# Reshaping a minibinder's interface with an Acetobacter CdiI protein

The starting design was a 68-residue, three-helix minibinder set against the strands and loops of a CdiI C-terminal domain-containing protein from Acetobacter.

Target: MFDICFEKKDSFYEEEGFFGRIFIDSFNEAFFSNTSFFNEVDYQKQWCQAVEVLFHKKKSYFLVNVYDPKVANFFTSWPCYLHNESIYLQNRMLLSEQFNLDKIISFESDIDDLSFVGDEGRKISTWRTDIKSMIDFKNKIERSFL

Starting design: MSAIEKLVELIDSSNIPYLVKQFVAARLFFKNGKELKLSEEEQKKRVDLFEAAAKKGEEAIKKFVEKQ

Here is the predicted structure of the unmutated complex.
């Protein structure tokens, strides 16, 4: 099973946006997406394109909190990787010190390759789902904004 | 490696809820996605205090961030 959906329009620490939930097989958790730059449909279109990029390049990312890249210093994301017929997901902050955030939004820049251990030896939390679930998610998201 | 880069690795590798990670970012280092103007010393201090709080768990992190 895989899904990303918005559940409630609200504010979070003085930012307006949506609370949402990500589902990765049996795991799920809440997140917040501010709407100062992306609106609800902008997020959904990015998620749909992220699946296309995943199958084409074997690595991609779902952006879940996006600001104007000309002034922002970070986004929050769920990187995803197609590896050995499974799909692995992690969560990550993308810093402007490390990534060109404009190129991240346009899928013109790559994220780091899959690693289960960070630079300082810390384990990176990783979740797994299957290809069918990811295809079903893309089809669902496409229907919701047509 | 900057203090912000170290904080991001600590957050990304921690076993805490994603909303708590977003709360930490919004209160300690950023406002509306833009980096707060903190000195290198203050950034390092906040990273060290966050790391100590993270060893104690989610509620300790929330209390620490609210005091900043």
């Amino acid at each position: 099973m895989f899904d990303i959906c918005f559940e409630k329009k609200d504010s979070f620490y003085e930012e307006e946006g949506f609370f949402g939930r990500i589902f990765i097989d049996s795991f799920n958790e809440a997140f917040f997406s501010n709407t100062s730059f992306f609106n609800e449909v902008d997020y959904q279109k990015q998620w749909c394109q992220a699946v296309e990029v995943l199958f084409h390049k074997k690595k991609s990312y779902f952006l879940v909190n996006v600001y104007d890249p000309k002034v922002a210093n970070f986004f929050t994301s769920w990187p995803c990787y197609l590896h050995n017929e499974s799909i692995y997901l992690q969560n990550r902050m993308l810093l402007s010190e490390q990534f060109n955030l404009d190129k991240i939004i346009s899928f013109e820049s790559d994220i780091d390759d899959l690693s289960f251990v960070g630079d300082e030896g810390r384990k990176i939390s990783t979740w797994r789902t299957d290809i069918k679930s990811m295809i079903d998610f893309k089809n669902k998201i496409e229907r919701s904004f047509l | 490696m900057s203090a912000i880069e170290k904080l991001v690795e600590l957050i990304d590798s921690s076993n805490i809820p994603y909303l708590v990670k977003q709360f930490v970012a919004a209160r300690l280092f950023f406002k509306n996605g833009k980096e707060l103007k903190l000195s290198e010393e203050e950034q390092k201090k906040r990273v060290d205090l966050f790391e100590a709080a993270a060893k104690k768990g989610e509620e300790a992190i929330k209390k620490f961030v609210e005091k900043q």

Binder helix 1 lay along target M93 and L95, close to the acidic E97, D119 and E120. Helix 2 met an aromatic surface that included target F31, F32 and W78, while helix 3 formed a salt bridge with target R122. All structures and binding effects described here were computed, not measured, and may be mistaken.

Each mutant was made from and compared with the current lead, initially the starting design. Residues belong to the binder unless introduced as the target's.

## The aromatic surface and its borders

The first mutant combined I4Y, where isoleucine rested on target L95, with E51R, where glutamate paired with target R122. Predicted binding was reduced, and no reliable pose emerged. An arginine facing target R122 may have been repelled, though the tyrosine could also have contributed.

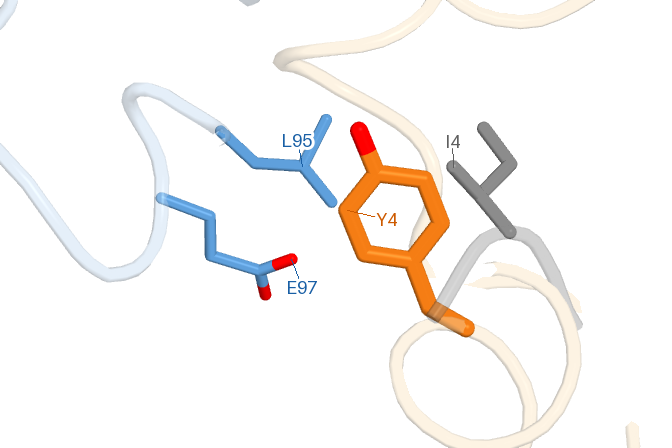
I4Y near target L95 and E97, with the old side chain gray, the new one orange and target residues blue. Here and below, any dashes link polar atoms that lie close in one sampled model; the text counts only contacts that most of the models share.

S13R and L19Y replaced a serine lying against target R122 and a leucine nestled among target F12, F19, A30, F31 and F32. Predicted affinity decreased, leaving the binder's placement uncertain. Tyrosine may be too large or polar for that hydrophobic pocket, and arginine again risked repulsion.

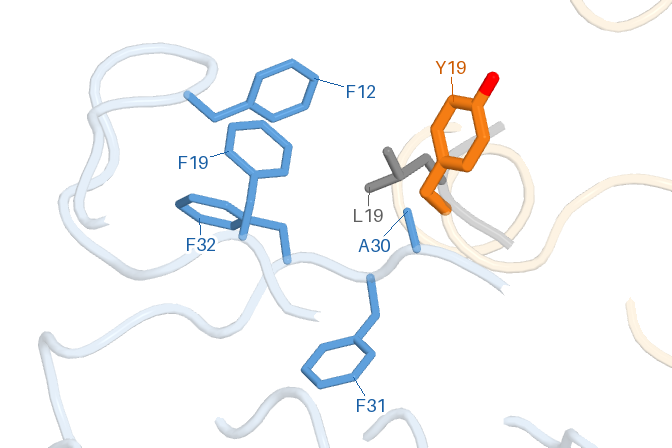
L19Y among target F12, F19, A30, F31 and F32.

P17G, F23P and N32A came together. F23 had leaned on target Y13, while P17 grazed target E29 and N32 grazed target E15 and Y67. The combination was expected to reduce affinity and gave no dependable pose. Proline lacks a backbone amide hydrogen, so it may have disrupted helix 2.

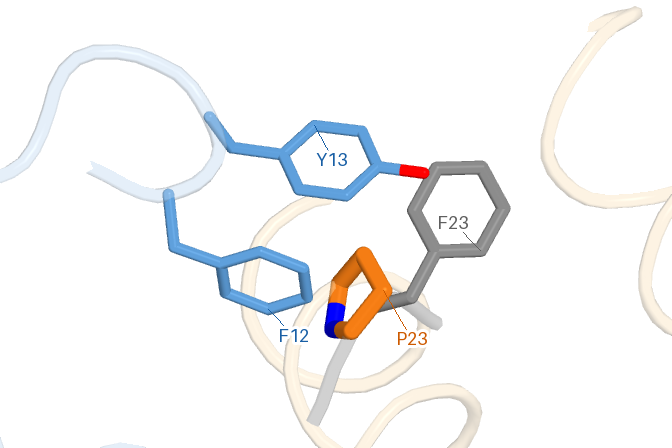
F23P beside target F12 and Y13.

P17I altered the same proline, alongside E35Q at a glutamate that touched target N73, hydrogen-bonded to it through the backbone and sat near target E97. Predicted binding was reduced. The new contacts could not be established, so it remained unclear why a mutant that removed a like-charge pairing lost ground.

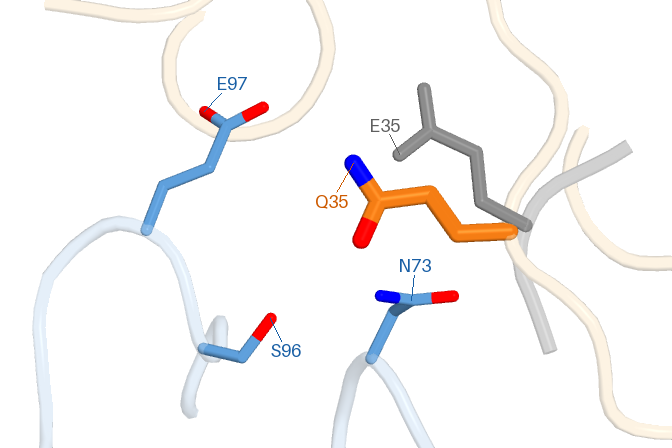
E35Q near target N73, S96 and E97, with the mutant laid onto the earlier design's pose.

D12L replaced an aspartate that lay against target R92 and hydrogen-bonded to the backbone of target M93. Its partner, Y18N, replaced a tyrosine surrounded by target E29, F31, V64, T76, W78 and N91, with hydrogen bonds to target E29, T76 and S77. Predicted affinity decreased, and the complex was poorly defined. Asparagine probably could not fill the ring's space, although D12L may have shared the blame.

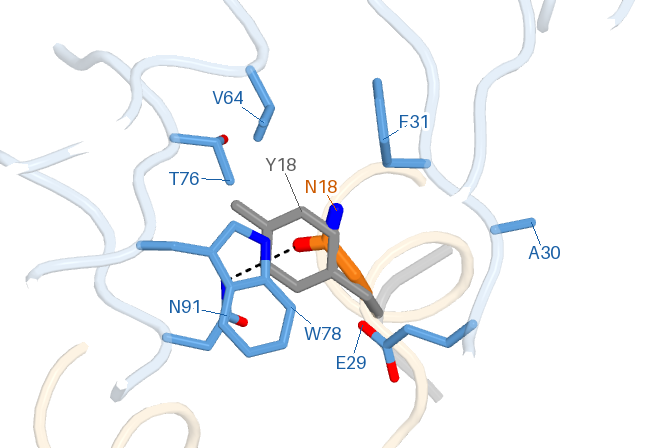
Y18N amid target residues including F31, V64, T76 and W78.

## The polar rim and neighboring side chains

K6N, E9N and K21S each removed a charge. K6 had brushed target E120, E9 had hydrogen-bonded to the backbone of target D119 and E120, and K21 had hydrogen-bonded to target N91. Predicted binding was greatly reduced, with no trustworthy pose. One possible cause was that serine was too short to reach target N91.

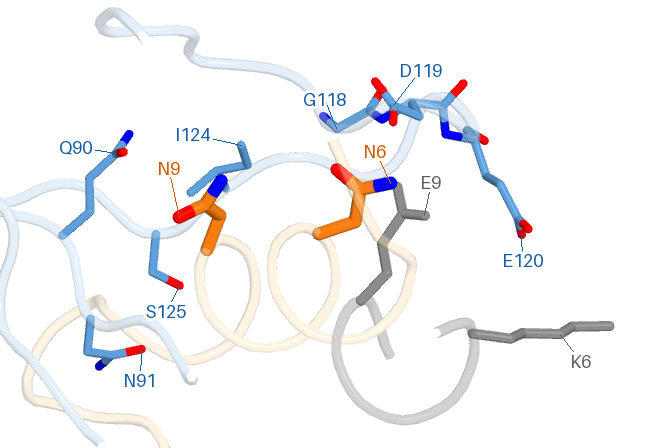
E9N and K6N near target D119 and E120, with the mutant laid onto the earlier design's pose.

G33N changed a glycine that shared a backbone hydrogen bond with target N73, and E51Y changed the partner of target R122. Predicted binding was essentially unchanged, so the current lead stayed. N33 made no lasting contact and Y51 only skimmed target R122, while E5 gained contact with target Q98. The salt bridge appeared dispensable, or at least replaceable.

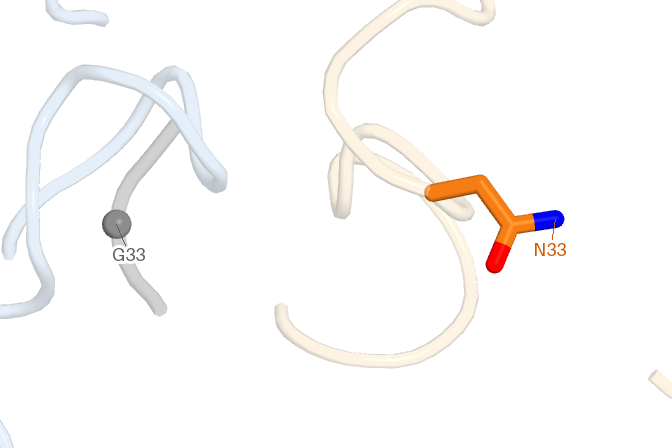
G33N, with the old binder laid onto the new pose and no target residue close enough to draw.

Y18P and F23L removed the rings that met target W78 and Y13, respectively. This pair was expected to reduce affinity. The binder could not be placed reliably, but lost aromatic packing was a plausible cause.

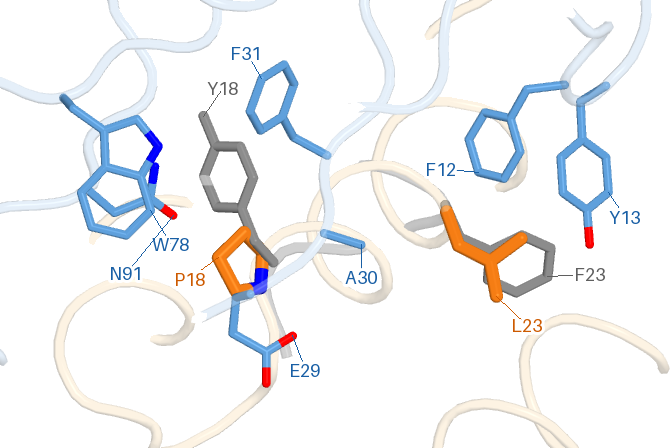
Y18P and F23L with target residues including Y13, F31 and W78.

I4W and E51V revisited the contacts with target L95 and R122. Predicted affinity held about level, and neither substitution was kept. W4 only grazed target L95 and E97, suggesting that extra bulk added little. V51 had no steady partner, again implying that the salt bridge was optional.

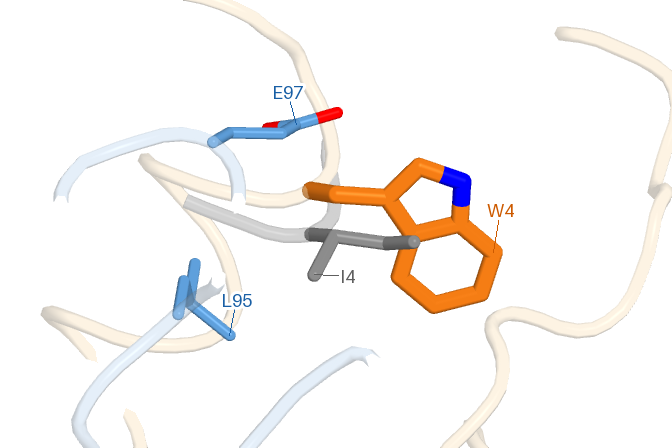
I4W beside target L95 and E97.

E9D shortened the glutamate that reached the backbone of target D119 and E120, while F23Y added a hydroxyl to the ring on target Y13. Predicted binding was improved, and this mutant became the current lead. Y23 stayed on target Y13, and E35 gained a hydrogen bond to target N73. D9, however, lost the backbone bonds and remained near both acidic residues, so the contacts did not clearly explain the gain.

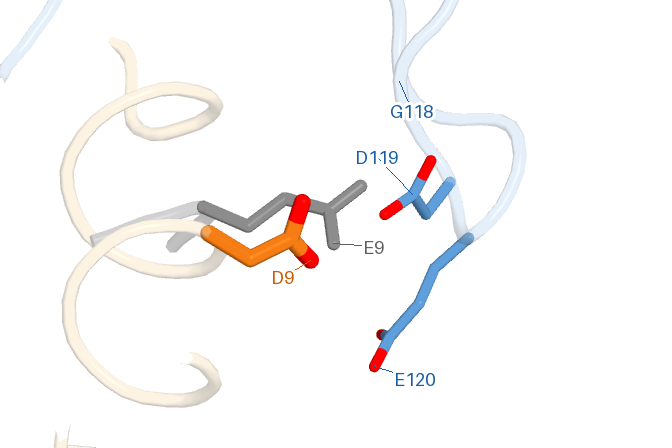
E9D beside target G118, D119 and E120.

## The far end of helix 2

With D9 and Y23 carried forward, K21H, F30L and E35Q were introduced. K21 had hydrogen-bonded to target N91, F30 had rested on target N73 and F74, and E35 had hydrogen-bonded to target N73. Predicted affinity decreased sharply, and no clear binding arrangement emerged. Several supports along helix 2 may have weakened at once.

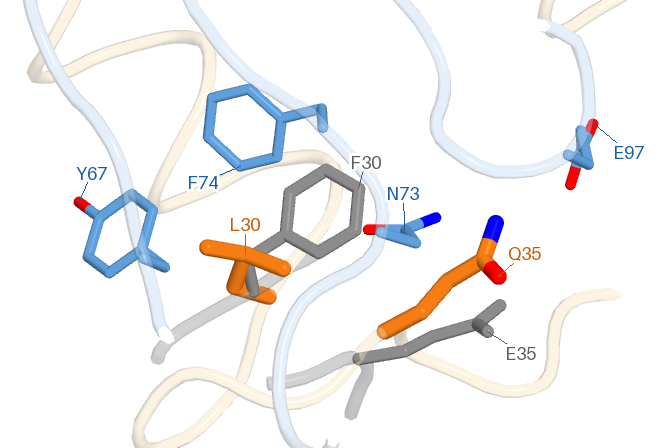
F30L and E35Q near target Y67, N73, F74 and E97.

K34Y replaced a lysine touching target V71, and G57N replaced a loop glycine with no consistent target contact. Predicted binding was greatly reduced. With the pose uncertain, the cause was too, although glycine permits tight turns and its loss might have strained the binder's fold.

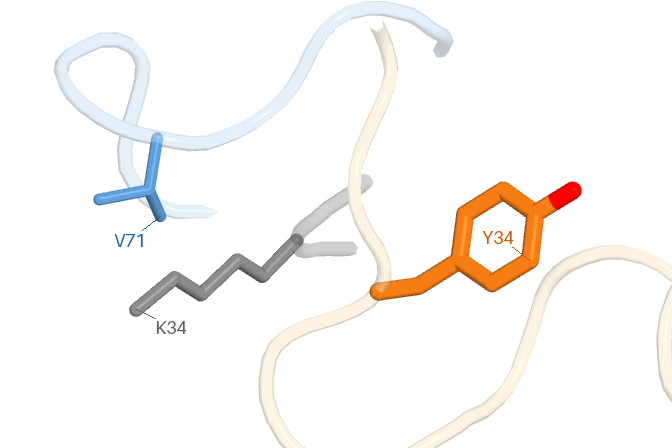
K34Y beside target V71, with the mutant laid onto the earlier design's pose.

## The central strands

D12E, Y18E and K21S changed the aspartate on target R92 and M93, the ring against target F31, V64 and W78, and the lysine bonded to target N91. Together they were expected to reduce affinity. E12 kept the old contacts and added backbone bonding to target S125, while S21 scarcely reached target N91. E18 hydrogen-bonded to target N91 but packed less widely and put negative charge near target E29, probably a poor exchange for a ring.

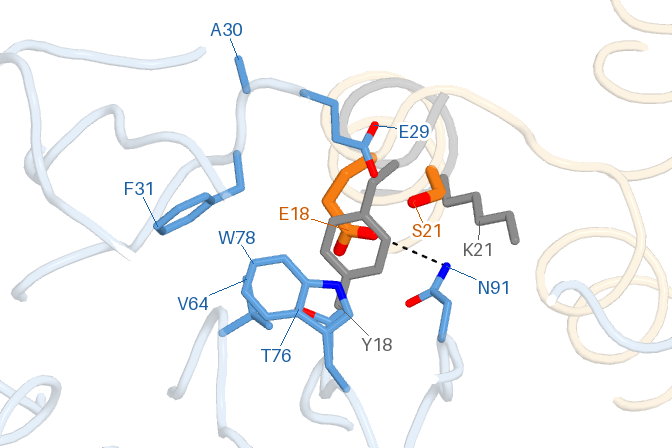
Y18E and K21S with target residues including E29, F31, W78 and N91.

I11R and D12N altered neighbors that met target M93, the first through packing and the second through a hydrogen bond to its backbone. There was a large decrease in predicted affinity, with no credible pose. Putting a charged arginine against methionine may have been costly, though its effect was not isolated.

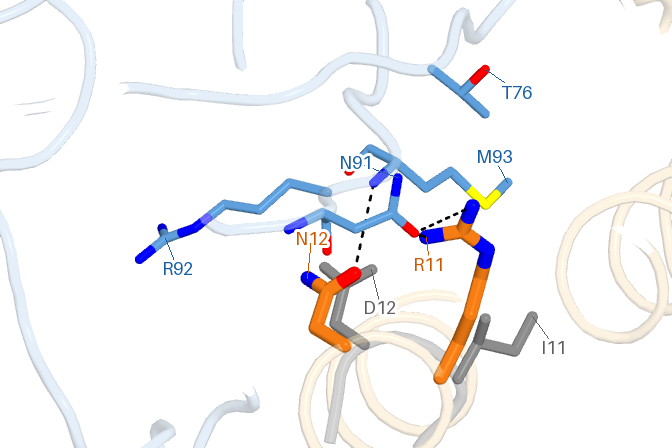
D12N and I11R near target T76, N91, R92 and M93.

V8R replaced a valine on target M93 and L95, accompanied by D12N beside target R92 and M93 and Y18H in the pocket at target W78. Predicted binding was reduced. R8 hydrogen-bonded to target Q98, and H18 to target T76 and W78. Those bonds apparently did not offset the losses: R8 and N12 no longer engaged target M93, and H18 missed target F31.

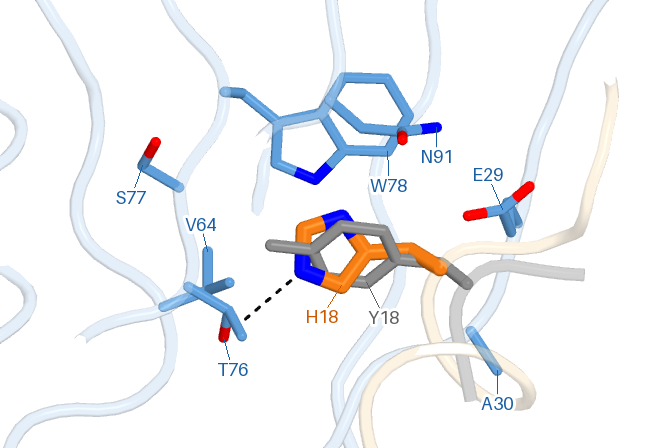
Y18H among target residues including V64, T76, W78 and N91.

I11F, Y18W and L19K changed the contact on target M93, the ring beside target W78 and the leucine in the phenylalanine-rich pocket. Predicted affinity decreased. F11 extended to target T76 and R92, while W18 reached target I22, F27 and W127 but left target F31 and V64 and lost the tyrosine's hydrogen bonds. K19 retained only target F12 and F19, suggesting that a charged side chain suited this greasy pocket poorly.

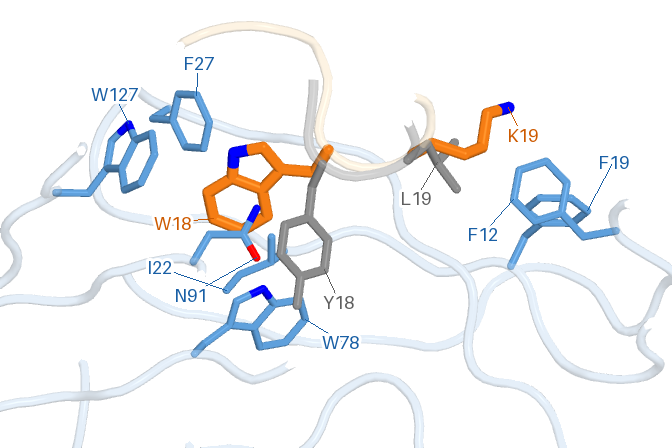
Y18W and L19K with target residues including F12, F19, W78 and W127.

V8A and L19A trimmed the side chains on target M93 and L95 and in the phenylalanine-rich pocket, while K21H changed the partner of target N91. The set was expected to reduce affinity severely, and its pose was unresolved. An underfilled pocket at position 19 or a lost hydrogen bond at position 21 could have been responsible.

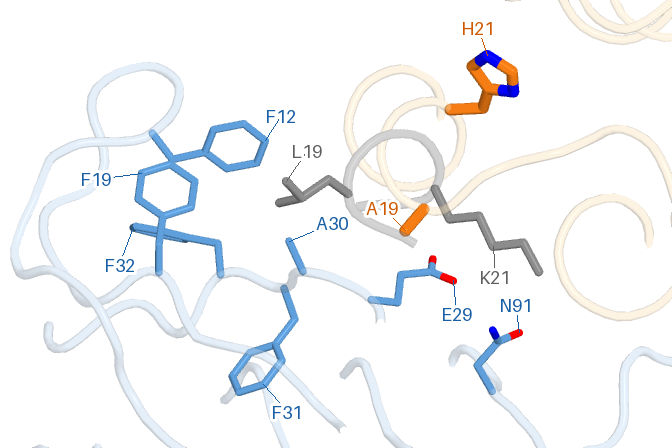
L19A and K21H near target F19, F31, F32 and N91, with the mutant laid onto the earlier design's pose.

## Helix 1 and the acidic edge

E5K reversed a charge near target E97, V8A shortened the valine on target M93 and L95, and N32Y replaced a residue that brushed target E15 and Y67. Predicted affinity increased, and all three entered the current lead. K5 lay against target Q98, A8 kept the valine's partners, and Y32 found no stable contact. S2 also regained a hydrogen bond to target E97. Relief of charge repulsion was a likely contributor, and alanine's tolerance here suggested that L19A or K21H had driven the preceding loss.

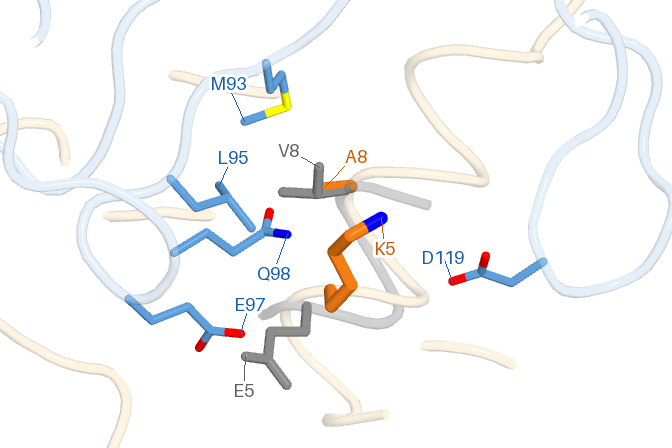
E5K and V8A near target M93, L95, E97, Q98 and D119.

I4K changed an isoleucine that now rested on target E97, and S13T changed a serine in glancing contact with target R122 and K123. The pair was expected to enhance affinity and was carried forward. K4 stayed against target E97, T13 settled on target R122, K5 formed a salt bridge with target D119, and F29 reached target L95. Positive charge at the acidic edge and threonine's extra methyl group may both have helped.

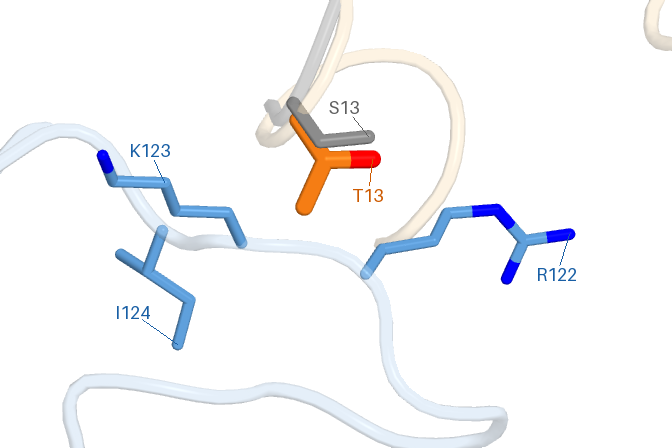
S13T beside target R122, K123 and I124.

## The interface as a whole

This last mutant was the best design overall, with predicted binding greatly improved over the start. It carried I4K, E5K, V8A, E9D, S13T, F23Y and N32Y.

Final design: MSAKKKLADLIDTSNIPYLVKQYVAARLFFKYGKELKLSEEEQKKRVDLFEAAAKKGEEAIKKFVEKQ

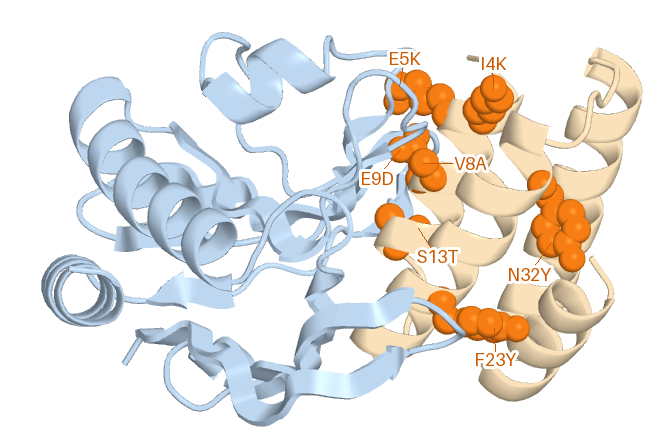
The final complex, with the target pale blue, the binder pale orange and side chains that differ from the start as orange spheres.

The predictions favored preserving the core on helix 2: tyrosine at 18 against target F31 and W78, leucine at 19 in the phenylalanine-rich pocket, and lysine at 21 reaching target N91. Every mutant that altered one of these had reduced predicted binding, although each also carried other substitutions. An aromatic ring at 23 suited target Y13, while hydrophobic I11 and hydrogen-bonding D12 suited target M93. Q22, A25 and F29 also supported the modelled interface but were never varied.

Along helix 1, the predictions favored lysines at 4 and 5 near the target's acidic residues, with compact alanine, aspartate and threonine at 8, 9 and 13. These arrived in combinations, so none earned sole credit. The results argued against proline within helix 2, charged side chains at 11, 18 or 19, and arginine facing target R122. They also cautioned against giving up central hydrophobic packing in exchange for new hydrogen bonds.